Mutating a nanobody against an Hpt domain-containing protein

The target, an Hpt domain-containing protein from Candidatus Magnetobacterium casensis (possibly just one domain of it): MAFEEDDEVIATYIEETSDRLDEIEDTLLGIHRTSRQEQEALLHGIFRCAHSIKAGANLLNLKHIEAISHSMENVLQFFRQHRHLPDEDAVTVLLSAIDGIRDLLRDIRVGRTSNISPAGVVSIVERLNMLMGQLHKP

The starting binder, a nanobody numbered sequentially along its chain: QVQLQESGGGLVQAGGSLRLSCAASGSISSFNNLGWYRQAPGKQRELVAVIVNGVIIYADSVKGRFTISRDNAKNTVYLQMDSLRPEDTAVYYCNAIRSGGTFSQYWGQGTQVTVSS

Co-folded model of the target and the binder:
Amino acid sequence: MAFEEDDEVIATYIEETSDRLDEIEDTLLGIHRTSRQEQEALLHGIFRCAHSIKAGANLLNLKHIEAISHSMENVLQFFRQHRHLPDEDAVTVLLSAIDGIRDLLRDIRVGRTSNISPAGVVSIVERLNMLMGQLHKP
Amino acid sequence: QVQLQESGGGLVQAGGSLRLSCAASGSISSFNNLGWYRQAPGKQRELVAVIVNGVIIYADSVKGRFTISRDNAKNTVYLQMDSLRPEDTAVYYCNAIRSGGTFSQYWGQGTQVTVSS
Repeated sequence: MAFEEDDEVIATYIEETSDRLDEIEDTLLGIHRTSRQEQEALLHGIFRCAHSIKAGANLLNLKHIEAISHSMENVLQFFRQHRHLPDEDAVTVLLSAIDGIRDLLRDIRVGRTSNISPAGVVSIVERLNMLMGQLHKP
Repeated sequence: QVQLQESGGGLVQAGGSLRLSCAASGSISSFNNLGWYRQAPGKQRELVAVIVNGVIIYADSVKGRFTISRDNAKNTVYLQMDSLRPEDTAVYYCNAIRSGGTFSQYWGQGTQVTVSS
């Protein structure tokens, strides 16, 4: 019973997180072509997606996904709070983070840790943190 | 500016233990990435163990043998190294990154760990 419920919860998390990552990616690639009013709602939406990914990862003890999504959430929150669109460099970093989480989800699905290394996870987090530092430069 | 100073390195026999300390000149509670890297002769600096966004990540080669921890009251990060192997011989560097505001990255000067057969 407990193993069955845990397997279903993790499978649901993988599916929901995959959908949320697709939404973030699609929004990042298209937000510059939307109206200013739509942009505010879209930035709020992708912030909520990142928050949900992080919350689920924390609950399920998925430490590597939690680490990446935490930094991704911080970056998206900056853009949401300042009503500021990410530039090409920010989009590139955010897309690499999305791909990193996709690799981690694939590893969970197949039960292996072959798609991304611990150093790869830290590298993604570091790039997001560096982006945050650049965004706060005077 | 925060300064980082490593200590606790030295010569130890294979199978032995060492505890590295990294003392910060200021509060470490604001750092969201704290950890240890190492560089062996002729090799690139590599991740050993980091605490990032409240989670601990280890390199595969040290998992189960090394333990990272922090003491915010003492502004210190530790690396407990057990079951040491000659392959662990390297200079160990402390690293701290603060984000969420002005990005800041700090490195220590390193402490030598030598593991003999």

The site lies on target helices, spanning K63 to S71 and P118 to H136. All structures here are computer models, and every outcome is predicted from them rather than measured. Each mutant is made from, and compared with, the template: the best design so far, initially the starting binder.

Problem: I57, in the binder's CDR2, rests against target H64, P118 and V122. If you tried I57L, what outcome for binding would you anticipate?

Solution: Essentially no predicted change, so the template stays. The binder shifts, and L57 meets target V121 and V125 instead. Binder N32 and N33 reach target H70 and the L47 backbone bonds to target E126, while contacts with target P118, N129 and M130 are lost. Gains and losses may cancel.

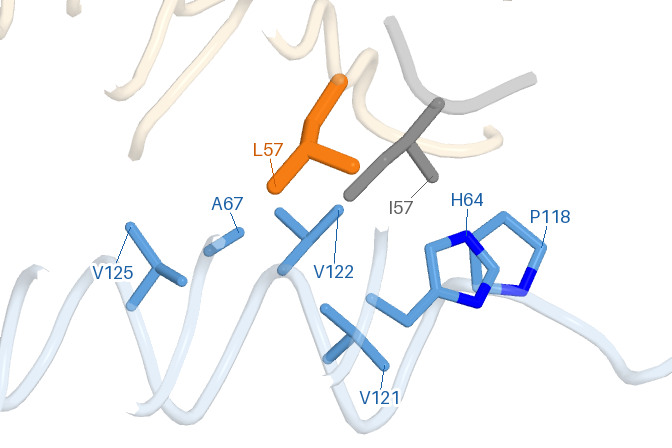
I57L near target H64, P118, V121, V122 and V125, with the old side chain gray, the new one orange and target residues blue. These views use one predicted model apiece and draw its polar contacts as dashes; the description keeps to bonds found in a majority of the models.

Problem: Binder G101, in CDR3, hydrogen-bonds through its backbone to target H136. Should G101Y be avoided?

Solution: Not necessarily; it is predicted to be neutral, and is not kept. The tyrosine leans on H136 in place of the hydrogen bond, apparently an even trade.

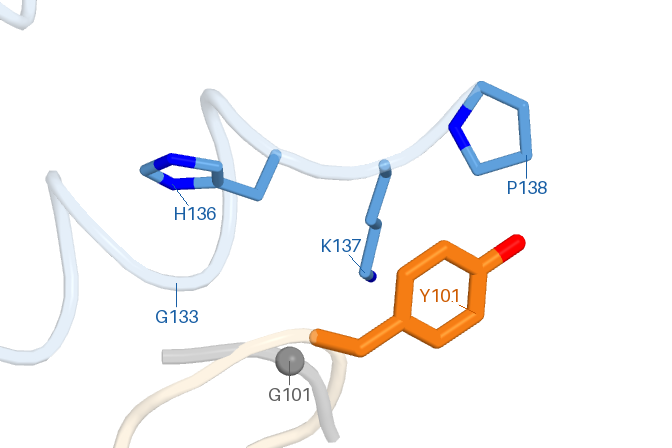
G101Y near target G133, H136 and K137, with the old binder laid onto the new pose.

Problem: Binder V55, in CDR2, lies against target K63 and A67. If V55K went in, would the complex be more or less stable?

Solution: Far less stable, by prediction, with no reliable binding arrangement. A long, positive side chain probably fits poorly where valine sat, especially beside the target's own lysine.

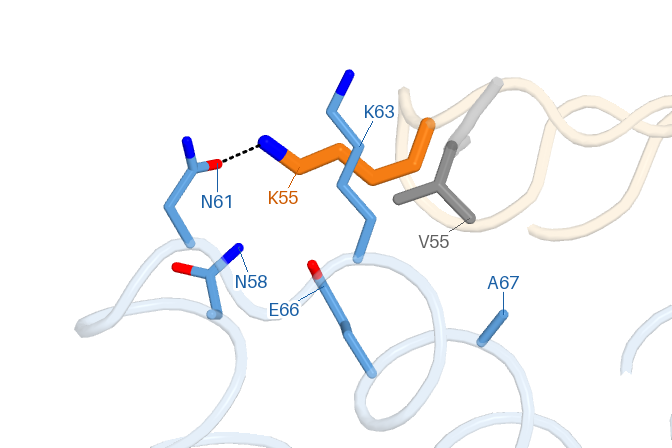
V55K near target K63, E66 and A67.

Problem: Binder V50, in CDR2, touches target V122. What would you expect from V50L?

Solution: A large predicted decline, leaving the binder's placement uncertain. Leucine is also hydrophobic, but it is longer and may not fit in the space against V122.

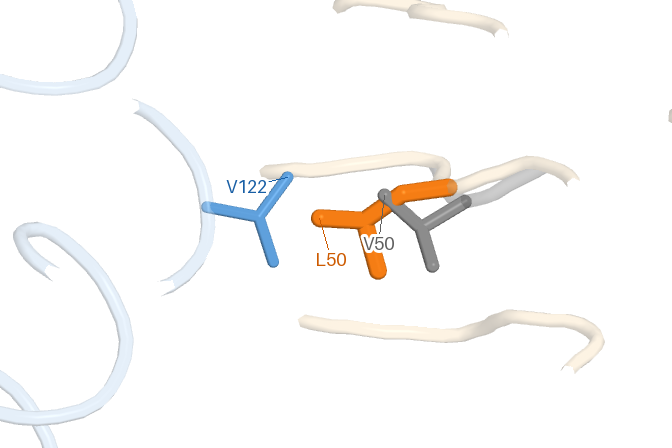
V50L beside target V122, with the mutant laid onto the template's pose.

Problem: Binder N33, in CDR1, only grazes target E126. Is N33I a mutation to avoid?

Solution: No, it greatly boosts predicted binding, and this mutant becomes the template. I33 nestles against target V122, V125 and E126, probably covering a nonpolar patch that suits asparagine poorly. Binder N32 gains a hydrogen bond to target N129, binder V52 reaches target A67, and binder I57 trades target V122 for V121. Binder D60 loses touch with target P118.

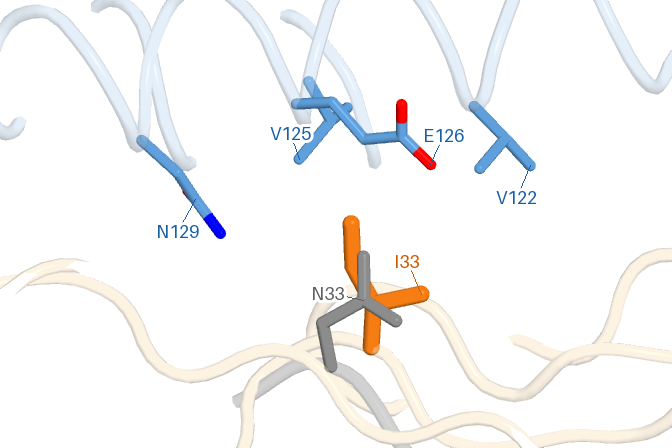
N33I near target V122, V125, E126 and N129.

Problem: Binder I57 now contacts target H64, P118 and V121. Would I57T make the complex more or less stable?

Solution: Much less stable in the model, which yields no trustworthy arrangement. Threonine branches like isoleucine but is smaller and polar, so it likely covers this largely nonpolar spot poorly.

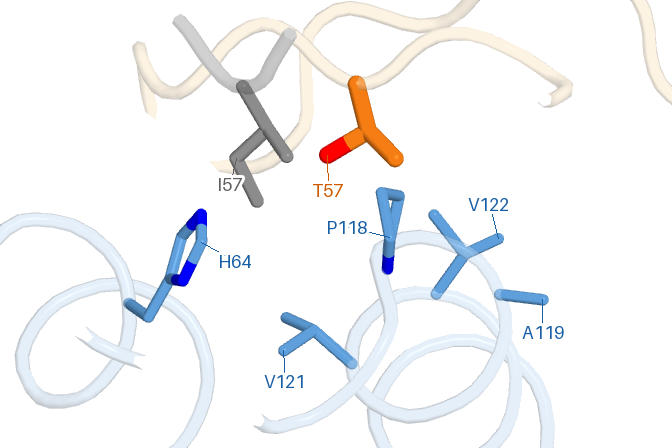
I57T near target H64, P118, V121 and V122.

Problem: Binder N32, in CDR1, hydrogen-bonds to target N129. If you tried N32H, what would you anticipate?

Solution: A steep decline in predicted binding, with no dependable fit. Histidine can form hydrogen bonds too, but its bulkier ring may be unable to reproduce the asparagine's geometry.

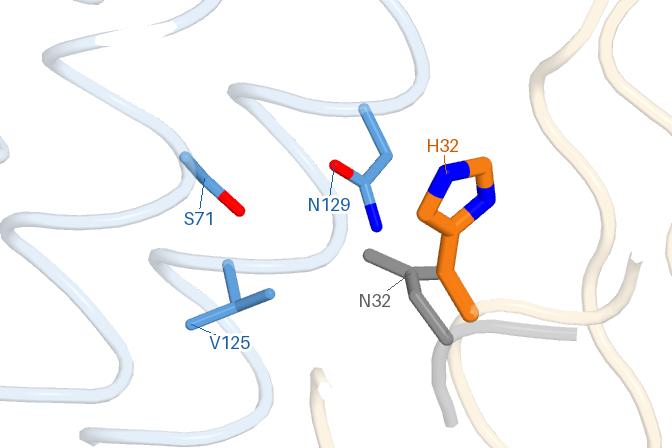
N32H near target S71, V125 and N129.

Problem: Binder I97, in CDR3, sits against target E126. Should I97L be avoided?

Solution: Yes, predicted binding drops. L97 still touches E126, and the binder's framework residue Y37 even gains a hydrogen bond to it, so the contacts do not explain the loss.

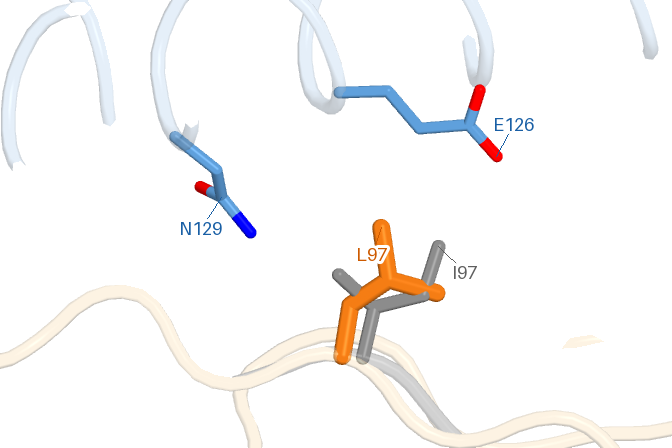
I97L near target E126 and N129.

Problem: Binder V52, in CDR2, contacts target A67 and V125. With V52Y, would the complex be more or less stable?

Solution: Predicted stability falls sharply, and the binder finds no convincing position. Valine bridges two target helices here, and a tyrosine ring is probably too large for the gap.

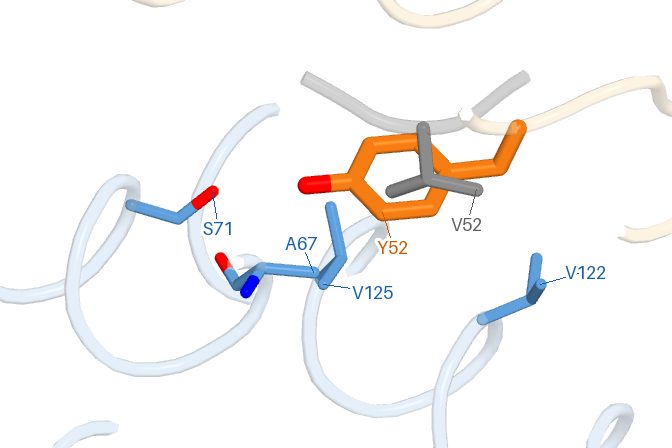
V52Y near target A67, S71, V122 and V125.

Problem: In the present template, binder V55 lies against target K63 and E66. What would you expect from V55K in this setting?

Solution: Again a large predicted decline, without a reliable arrangement. The negative E66 might seem a partner for lysine, but K63 is also close. The position appears to prefer a compact, uncharged side chain.

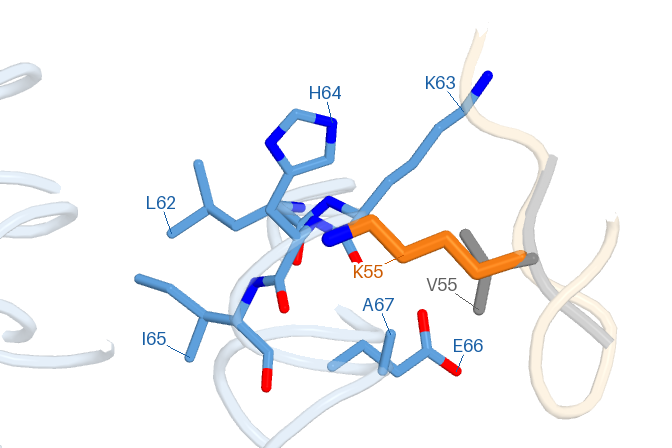
V55K near target K63, E66 and A67, with the mutant laid onto the template's pose.

Problem: Binder G100, in CDR3, makes no lasting contact with the target. Should you steer clear of G100L?

Solution: Yes, predicted binding drops heavily and the placement becomes uncertain. No lost contact at this position explains it. The loop may need a backbone shape that glycine allows, or lack room for a side chain.

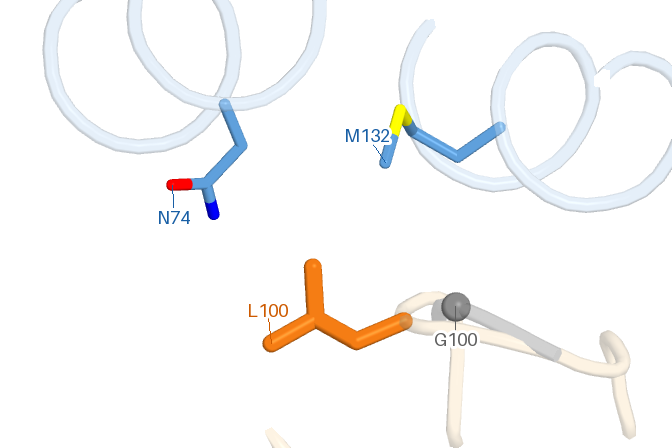
G100L near target N74 and M132, with the mutant laid onto the template's pose.

Problem: Binder I57 still touches target H64, P118 and V121. If I57P went in, would the complex be more or less stable?

Solution: Far less stable, as modelled, with no credible fit. Like threonine, proline has less reach than isoleucine. It also lacks a backbone NH and may distort the strand.

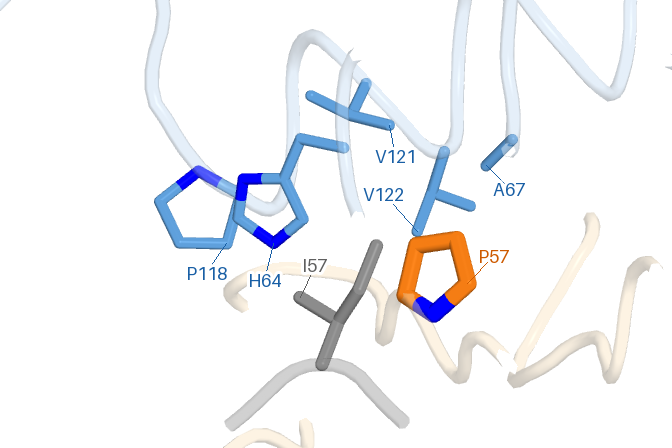
I57P near target H64, P118, V121 and V122.

Problem: Binder T102, in CDR3, has no persistent target contact. What outcome would you anticipate for T102S?

Solution: Essentially no change in predicted binding, and the template stands. Serine also stays clear of the target, so the missing methyl group probably matters little.

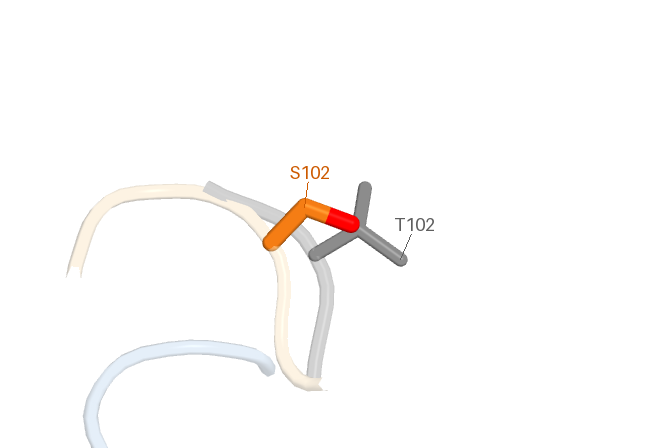
T102S, with no target residue close enough to be drawn.

Problem: Binder F103, in CDR3, rests on target N129 and M130. Should F103Y be avoided?

Solution: No, it boosts predicted binding and joins N33I in the template. Y103 keeps those contacts and hydrogen-bonds to target E126, as binder Q105 now does too. The added hydroxyl likely satisfies the carboxylate while the ring goes on packing.

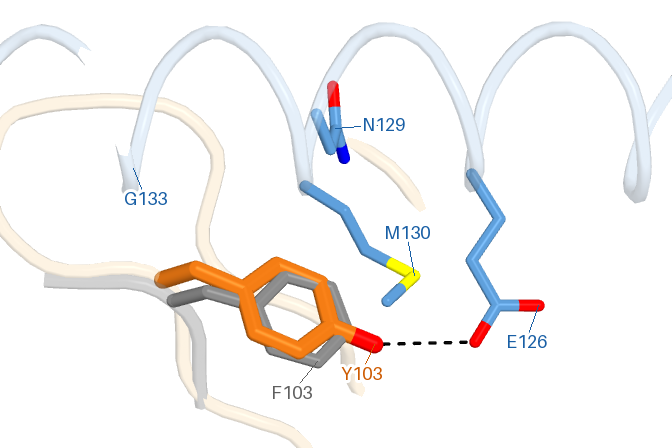
F103Y near target E126, N129, M130 and G133.

Problem: Binder I57 contacts target H64, P118 and V121 in a template carrying N33I+F103Y. Would I57L make this complex more or less stable?

Solution: More stable, by prediction, so it is kept. L57 retains those contacts and adds target K63. The same mutation was neutral in the starting binder, where the binder shifted. Perhaps the interface now holds its position well enough for leucine's shape to help, though neither N33I nor F103Y can be singled out as the cause.

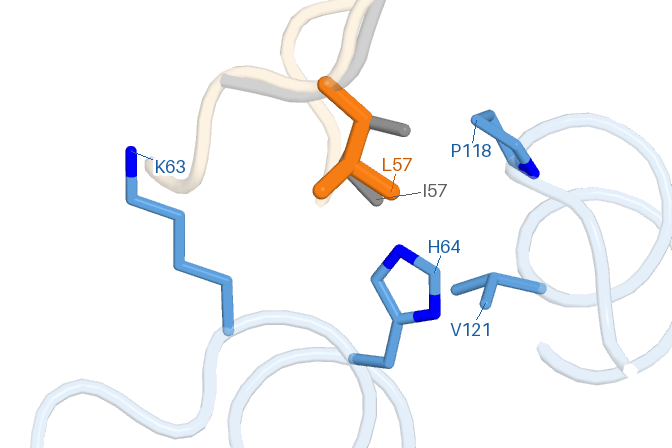
I57L near target K63, H64, P118 and V121.

The best design overall is N33I+I57L+F103Y, with a confidently modelled interface and far better predicted binding than the start: QVQLQESGGGLVQAGGSLRLSCAASGSISSFNILGWYRQAPGKQRELVAVIVNGVILYADSVKGRFTISRDNAKNTVYLQMDSLRPEDTAVYYCNAIRSGGTYSQYWGQGTQVTVSS

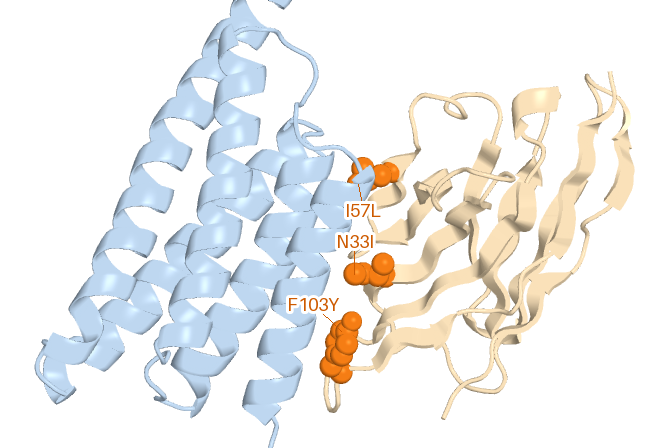
The whole final complex, target pale blue and binder pale orange, with side chains that differ from the start as orange spheres.

For this target, the predictions favor a closely fitted hydrophobic center. Binder I33, V50 and V52 cover target V122, V125 and A67, while L47 rests on target P118 and A119. Isoleucine at binder position 33 gives the largest predicted gain, and positions 50 and 52 do better with valine than with the larger residues tried. Position 57 calls for a full-sized aliphatic side chain against target P118 and V121, preferably leucine once the other two mutations are present. Valine suits position 55, and isoleucine suits 97.

Around that center, the models favor well-placed hydrogen bonds: binder Y103 and Q105 to target E126, binder N32 and the R98 backbone to target N129, and binder N53, never mutated here, to target S71 and the A67 backbone. Binder positions 101 and 102 tolerate the changes tried. The predictions argue against extra bulk at 32, 50, 52 and 100, lysine at 55, threonine or proline at 57, and leucine at 97.